The target is an ATP-dependent DNA helicase from Methanosarcina sp. MTP4, or possibly one domain of it, with this sequence: MNRLHIDPGVFKENAPVNAPVKLTTSEEEILGLIKNDINITYDTIAESLGKNRTTIMRNIKKLKDGDILTRIGSDKTGHWVVTRK

The binder is a nanobody that starts from this sequence: QVQLVESGGGLVQAGGSLRLSCAASGFTKRVWRMEWYRQAPGKEREGVAYIYDNGHGTRYADSVKGRFTISRDNAKNTVYLQMNSLKPEDTAVYYCNVLVPLGYFDTRNYWGQGTQVTVSA

Backbone model:
């Protein structure tokens, strides 16, 4: 059984502090939907939140860029993984 | 004081039909998804069908596809389950569920008391 390798980067003074991530209400709602349906589509998220698809795509990009959200597999057959600390 | 009230259960012969209703009240947030679950004696509760607030996103368990239809009246905040071609294996307590995902760590689930459906051979 492989253990996760622990990165020794904690000794760098410029390493990002693990401060609590403050998300917008929309970002929290998107994550709540994904937690309850990891196969949810952009269109369903947009419809459920009353927003256009482009707005949802932009919010998801921010979540991905922040390493909170990851897509596993393809856009058609994959699923979401959420990493919240 | 959130309230979910199921109705429409009863005893029916195989091949018959029933229509279940679940009226939701007291919600201050948008009701995102309304769901039907069922639990037969000695079995785990299982999902039957769900419908999103826009009325278009419906899903069915494989065992009920083609026989059951979920629908929703947003003006009444009420979800329906039309059950046709009922089989003895559909015998269960049917529960309404409303799910309100407020955030990743704050998902609210609201359950009704259940309504008994009994299908005789």
């Amino acid at each position: 059984m492989n253990r996760l390798h622990i990165d020794p980067g904690v000794f760098k003074e410029n390493a990002p502090v693990n401060a609590p991530v403050k998300l917008t209400t929309s970002e929290e709602e998107i994550l709540g939907l994904i937690k309850n349906d990891i196969n949810i589509t952009y269109d369903t998220i947009a419809e459920s939140l009353g927003k256009n698809r482009t707005t949802i795509m932009r919010n998801i990009k921010k979540l991905k860029d922040g390493d909170i959200l990851t897509r596993i597999g393809s856009d058609k057959t994959g699923h979401w993984v959420v990493t919240r600390k | 004081q959130v309230q979910l009230v199921e109705s429409g259960g009863g005893l029916v012969q195989a091949g018959g039909s029933l229509r279940l209703s679940c009226a939701a009240s007291g919600f201050t947030k948008r009701v995102w998804r309304m769901e039907w679950y069922r639990q037969a004696p000695g079995k785990e509760r299982e999902g039957v069908a769900y419908i999103y607030d826009n009325g278009h996103g419906t899903r069915y368990a494989d065992s009920v596809k083609g026989r059951f239809t979920i629908s929703r009246d947003n003006a009444k905040n009420t979800v329906y389950l039309q059950m046709n071609s009922l089989k003895p294996e559909d015998t269960a307590v049917y529960y309404c569920n409303v799910l309100v995902p407020l955030g990743y760590f704050d998902t609210r689930n609201y359950w009704g008391q259940g309504t008994q459906v009994t299908v005789s051979a």

Residues are numbered sequentially along each chain, without an antibody numbering scheme. The site on the target is mostly helical, with one stretch running from Thr25 to Asn36 and another from Thr44 to Leu49. The loop between them carries Asp37 and Ile40, and the end of the chain adds Val82, Arg84 and Lys85. The surface thus mixes charged groups with aliphatic side chains.

All structures and binding effects described here are computed, and none is measured. Each step makes substitutions in the parent sequence, meaning the best design so far, and is judged against it. The starting nanobody cannot be placed on the target with confidence.

## Step 1: Two aromatic rings

What happens when N54F/L102Y puts a ring into both CDR2 and CDR3? The predicted effect is negative. Aromatic side chains offer more surface to bury, but that pays only where they meet a complementary patch. Neither design has a reliable pose, so contacts cannot explain the result.

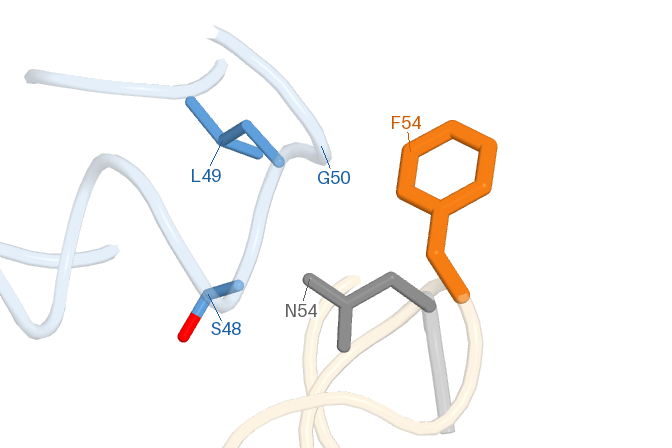
N54F is shown near target Ser48, Leu49 and Gly50, with the old binder laid onto the new pose, the old side chain gray, the new one orange and target residues blue. These views use one predicted model apiece and draw its polar contacts as dashes; the discussion ignores those that don't recur across predictions.

## Step 2: Reshaping CDR3

How does CDR3 respond to Y104S/F105L/T107L? The combination is expected to hurt. It removes two aromatic rings and replaces a small polar side chain with a hydrophobic one. The binder's placement remains uncertain, and no single substitution can be blamed.

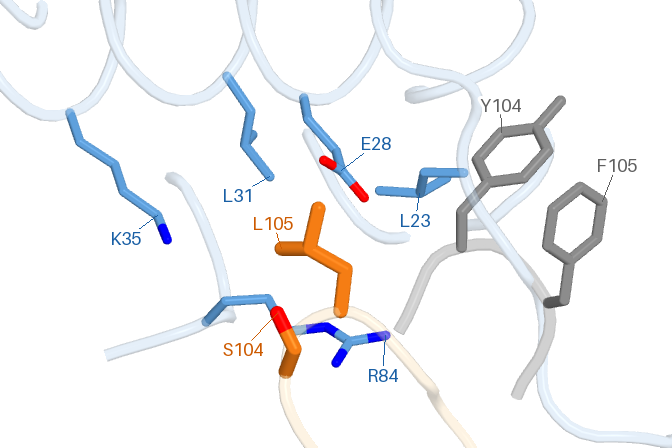
Y104S and F105L appear with target Glu28, Leu31, Lys35 and Arg84, the old binder overlaid on the new pose.

## Step 3: An amide at position 105

What does F105N do on its own in CDR3? It gives a predicted loss. There is still no trustworthy pose to inspect, but this isolated change suggests that a large ring suits binder position 105 better than a small polar amide.

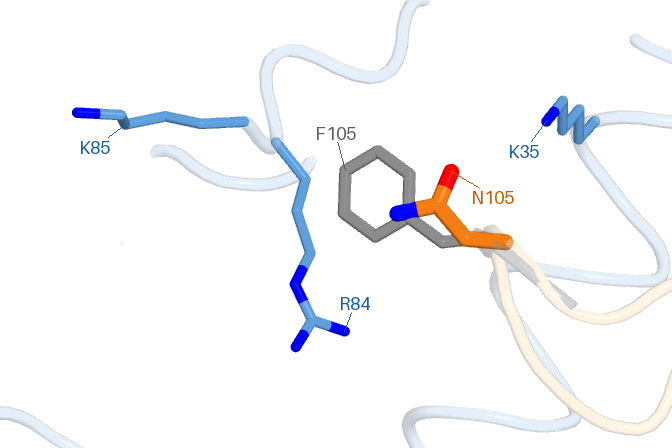
F105N is drawn beside target Lys35, Arg84 and Lys85.

## Step 4: Redistributing bulk

What if Y52T/L99Y/P101W takes a ring out of CDR2 and adds two to CDR3? This is predicted to diminish binding. With no dependable model of either complex, the effects cannot be traced to contacts. The starting design remains the parent sequence.

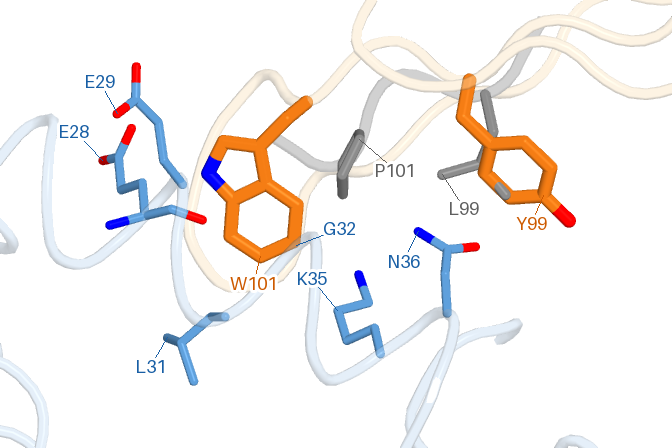
P101W and L99Y are shown near target Glu28, Gly32, Lys35 and Asn36, with the old binder superimposed on the new pose.

## Step 5: Positions 101 and 105

Does P101I/F105Y in CDR3 help or hurt? It is expected to help, and both substitutions enter the parent sequence. A credible pose now emerges, in which binder Ile101 rests against target Gly32, Leu33 and Asn36, and binder Tyr105 lies against target Arg84.

Glycine leaves an opening on a helix surface that a branched aliphatic side chain can plausibly fill, and replacing proline also frees the loop's backbone. Tyrosine keeps a ring to lay along arginine while adding a hydroxyl suited to polar surroundings. Either substitution, or both, could account for the gain.

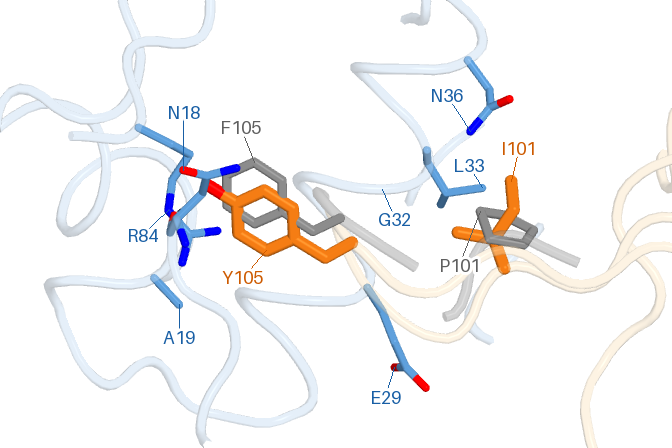
P101I and F105Y are displayed with target residues including Gly32, Leu33, Asn36 and Arg84.

## Step 6: A change in every CDR

What follows from K29S/D53N/L102H, which alters CDR1, CDR2 and CDR3 respectively? The result is a predicted gain, and all three are carried forward. Binder Asp53 only grazes target Ser48, whereas Asn53 sits against it and hydrogen-bonds to its backbone. An amide can donate a hydrogen bond where a carboxylate cannot, which may suit the exposed carbonyls at a helix end.

Binder position 29 has no lasting contact in either form, and position 102 stays at the fringe of target Glu28 and Glu29. The pose also shifts. Binder Arg30 leaves target Ser48 for a salt bridge with Glu29, binder Val31 settles onto target Glu29 and Leu33, and binder Trp32 loses its contact with that leucine. The credit belongs to the set as a whole.

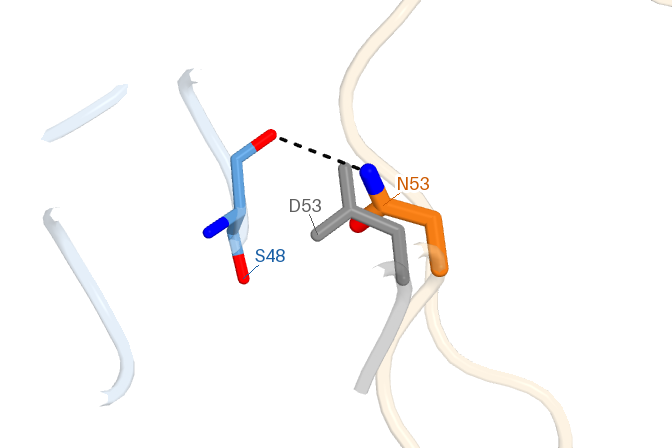
D53N is seen next to target Ser48, with the old binder laid onto the new pose.

## Step 7: A ring and a charge

How does V31F/N54K fare, with a larger hydrophobe in CDR1 and a positive charge in CDR2? The pair is predicted to be deleterious. Binder Val31 nestles among target Glu29, Leu33 and Leu49, but Phe31 finds no stable contact, perhaps because the ring is too large for that space.

Binder Asn54 contacts target Glu47 and hydrogen-bonds to its backbone, while Lys54 here only brushes it. Binder Tyr52 also loses its packing against target Leu33, and binder Asn53 its bond to the backbone of target Ser48. This step cannot separate the two substitutions.

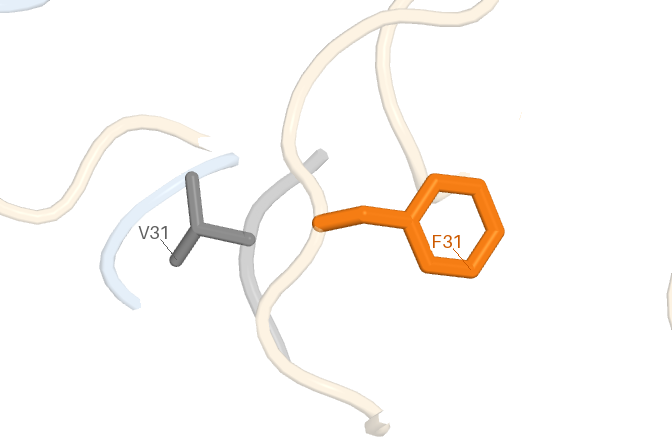
V31F is shown with the old binder overlaid on the new pose and no target residue near enough to draw.

## Step 8: Histidine and isoleucine

What is the effect of N53H/L99I, in CDR2 and CDR3? A loss is predicted. Binder His53 keeps both the packing and the backbone hydrogen bond that asparagine makes with target Ser48. Binder Leu99 leans on target Asn36, which Ile99 hardly reaches. Branching closer to the backbone may cost that contact, although the histidine could also contribute to the loss.

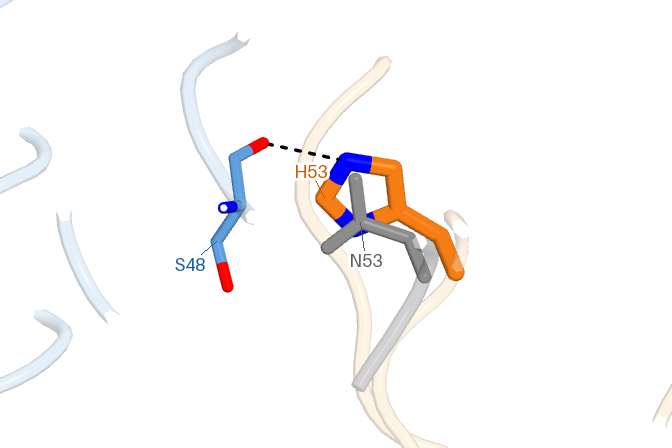
N53H is pictured with target Ser48.

## Step 9: An acid and a hydrophobe

Where does Y50E/N54L in CDR2 lead? The predicted effect is strongly negative, and the binder can no longer be placed reliably. In the parent sequence, Tyr50 hydrogen-bonds to target Asp37, and binder Asn54 to the backbone of target Glu47. Glutamate would bring a negative charge near that aspartate, and a leucine side chain cannot form hydrogen bonds. Both are plausible causes.

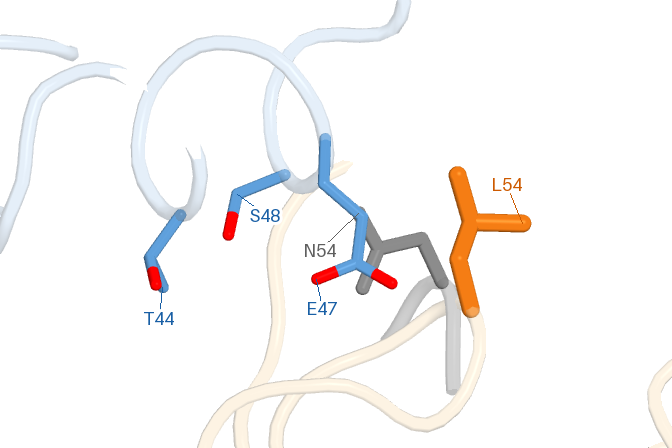
N54L appears alongside target Thr44, Glu47 and Ser48.

## Step 10: The framework and the base of CDR3

Does it matter if G47D/N109L adds a charge to the framework and a hydrophobe to CDR3? It is expected to hurt. Neither binder position holds a steady contact with the target before or after, so the interface offers no explanation. An effect on the nanobody's own conformation is possible.

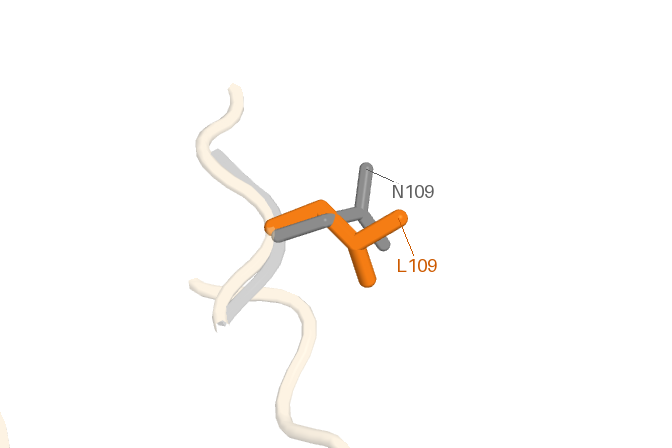
N109L is drawn with the old binder superimposed on the new pose and no target residue in range.

## Step 11: One ring for another

What does Y50H alone do in CDR2? It is predicted to be roughly neutral, and the parent sequence stays as it is. The hydrogen bond from binder Tyr50 to target Asp37 gives way to a marginal contact from His50. That bond therefore seems dispensable, a reminder that a hydrogen bond seen in a model need not contribute much.

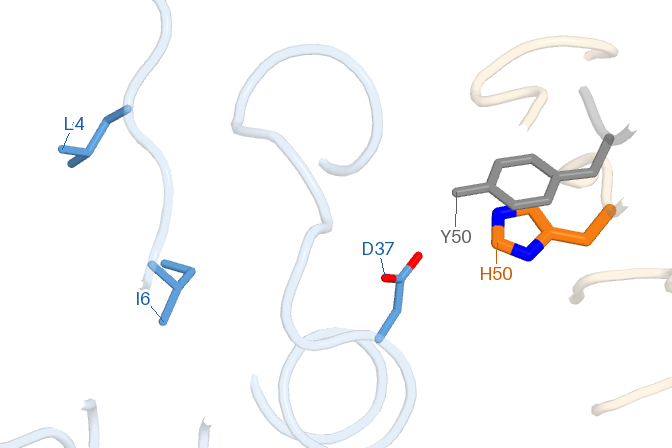
Y50H is shown with target Leu4, Ile6 and Asp37.

## Step 12: The tyrosines of CDR2

And if Y50F/Y52K replaces both tyrosines? A large loss is predicted, and the pose becomes unreliable. Binder Tyr52 ordinarily lies against target Leu33, Ile40 and Thr44 and, like binder Tyr50, hydrogen-bonds to target Asp37.

Lysine could in principle pair with aspartate, but it lacks the ring's broad packing face. Since step 11 tolerates losing the bond from position 50, Y52K is the likelier cause, though it is not tested alone.

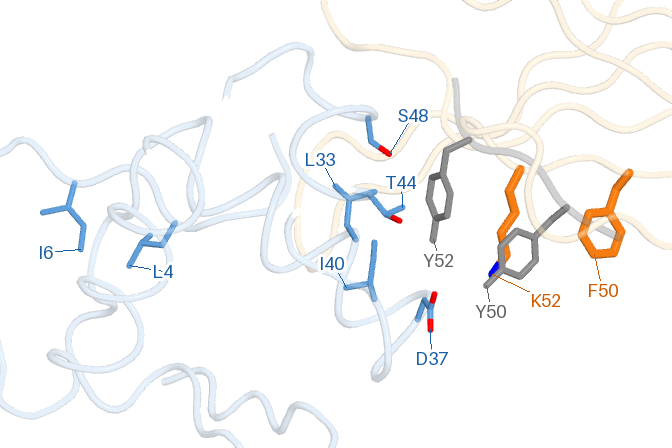
Y52K and Y50F are seen among target residues including Leu33, Asp37, Ile40 and Thr44.

## Step 13: Positions 50 and 100

What comes of Y50H/V100L, which combines the CDR2 histidine with a longer side chain in CDR3? The predicted effect is positive, and both join the parent sequence. Binder His50 again trades the hydrogen bond to target Asp37 for a glancing contact.

Because Y50H alone is about neutral in the same background, the gain points to V100L, at least in the company of His50. Yet neither Val100 nor Leu100 steadily touches the target, so contacts do not explain it. Leucine may support the shape of the loop.

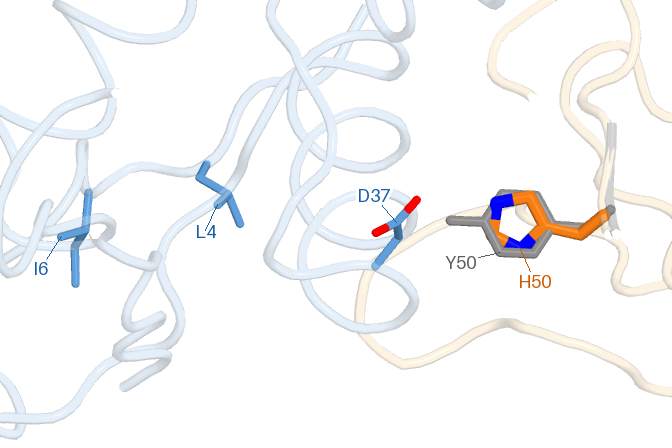
Y50H is viewed in this variant beside target Leu4, Ile6 and Asp37.

## Step 14: Larger side chains at 31 and 54

How does the design take V31I/N54Y, in CDR1 and CDR2? This is predicted to diminish binding sharply. Binder Ile31 retains valine's contacts with target Glu29, Leu33 and Leu49. Binder Tyr54 lies against target Glu47 and Ser48 but lacks asparagine's hydrogen bond to the Glu47 backbone.

Its neighbours also lose contacts: binder Asn53 gives up its packing and backbone bond with target Ser48, and binder His56 comes away from target Glu47. The bulky ring may displace CDR2, although a contribution from isoleucine cannot be excluded.

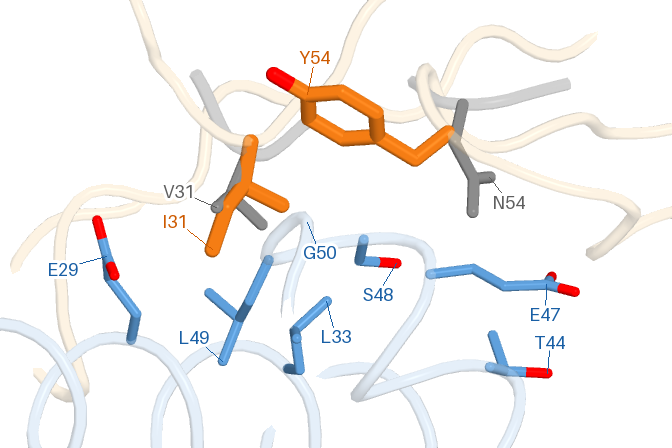
V31I and N54Y are displayed with target Glu29, Leu33, Glu47, Ser48 and Leu49.

## Step 15: Lysine alone at 54

What does N54K do in CDR2 with no other substitution? It is predicted to boost binding and is carried forward. Binder Lys54 stays against target Glu47 while giving up the backbone hydrogen bond. Binder His56 gains packing against target Thr44 and hydrogen bonds to the backbones of target Thr44 and Ser48, although binder Val31 loses touch with target Leu49.

A flexible, positive side chain may suit the nearby glutamate and let the loop settle, though no salt bridge is modelled between them. Asparagine's bond thus appears unnecessary, so its loss alone is unlikely to explain steps 9 and 14. Suspicion for step 7 now falls on V31F, with the caveat that the parent sequence differs.

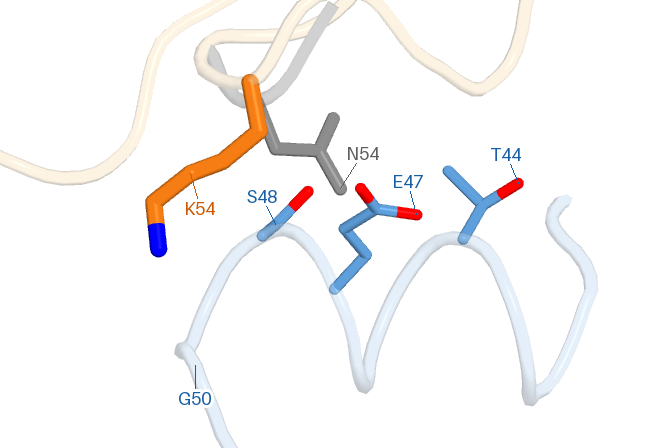
N54K is shown near target Thr44, Glu47, Ser48 and Gly50.

## Step 16: An extra carbon in two places

What results from V48L/D106E, which lengthens one side chain in the framework and one in CDR3? The pair is predicted to be strongly deleterious. Neither binder position has a persistent target contact in either form. Binder Asn53 loses its hydrogen bond to the side chain of target Ser48, which hints at an indirect change in geometry but does not readily explain so large an effect.

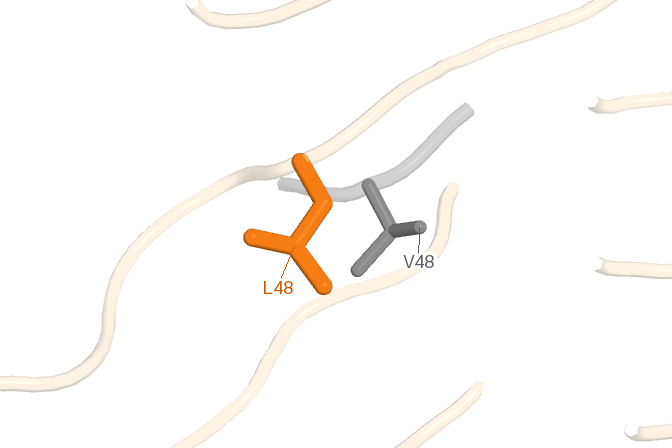
V48L is pictured with no target residue close enough to include.

## What this target wants

The best design comes from step 15 and carries K29S/Y50H/D53N/N54K/V100L/P101I/L102H/F105Y. It shows a large predicted gain over the start, and its interface is modelled with moderate confidence.

Its sequence is: QVQLVESGGGLVQAGGSLRLSCAASGFTSRVWRMEWYRQAPGKEREGVAHIYNKGHGTRYADSVKGRFTISRDNAKNTVYLQMNSLKPEDTAVYYCNVLLIHGYYDTRNYWGQGTQVTVSA

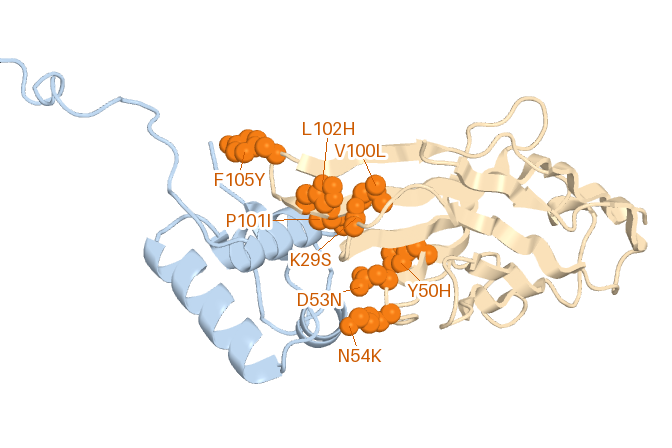
The whole final complex is shown with the target pale blue, the binder pale orange and side chains that differ from the start as orange spheres.

In CDR2, the predictions favor a tyrosine at binder position 52, covering target Leu33, Ile40 and Thr44 and bonding to Asp37, which also forms a salt bridge with binder Arg59. The target helix from Thr44 to Ser48 suits polar partners, with binder Asn53 and His56 supplying hydrogen bonds and binder Lys54 lying beside target Glu47.

On the other helix, the predictions favor aliphatic side chains: binder Val31 against target Glu29 and Leu33, binder Ile101 over target Gly32 and Leu33, and binder Leu99 at target Asn36. Around them, binder Arg30 pairs with target Glu29, and binder Arg33 bonds to the backbone of target Asn36. Aromatic CDR3 residues complete the interface. Binder Tyr104 spans target Leu31, Lys35, Val82 and Arg84 while its backbone bonds to target Glu28 and Lys35, and binder Tyr105 meets target Arg84 and Lys85.

The predictions disfavor asparagine at binder position 105. On the weaker evidence of combined substitutions, they also argue against removing the rings at 52 and 104, or placing an acid at 50, phenylalanine at 31, or an aromatic residue or leucine at 54. Positions outside the interface deserve care as well, since Leu100 appears beneficial while the seemingly mild V48L/D106E brings a large predicted loss.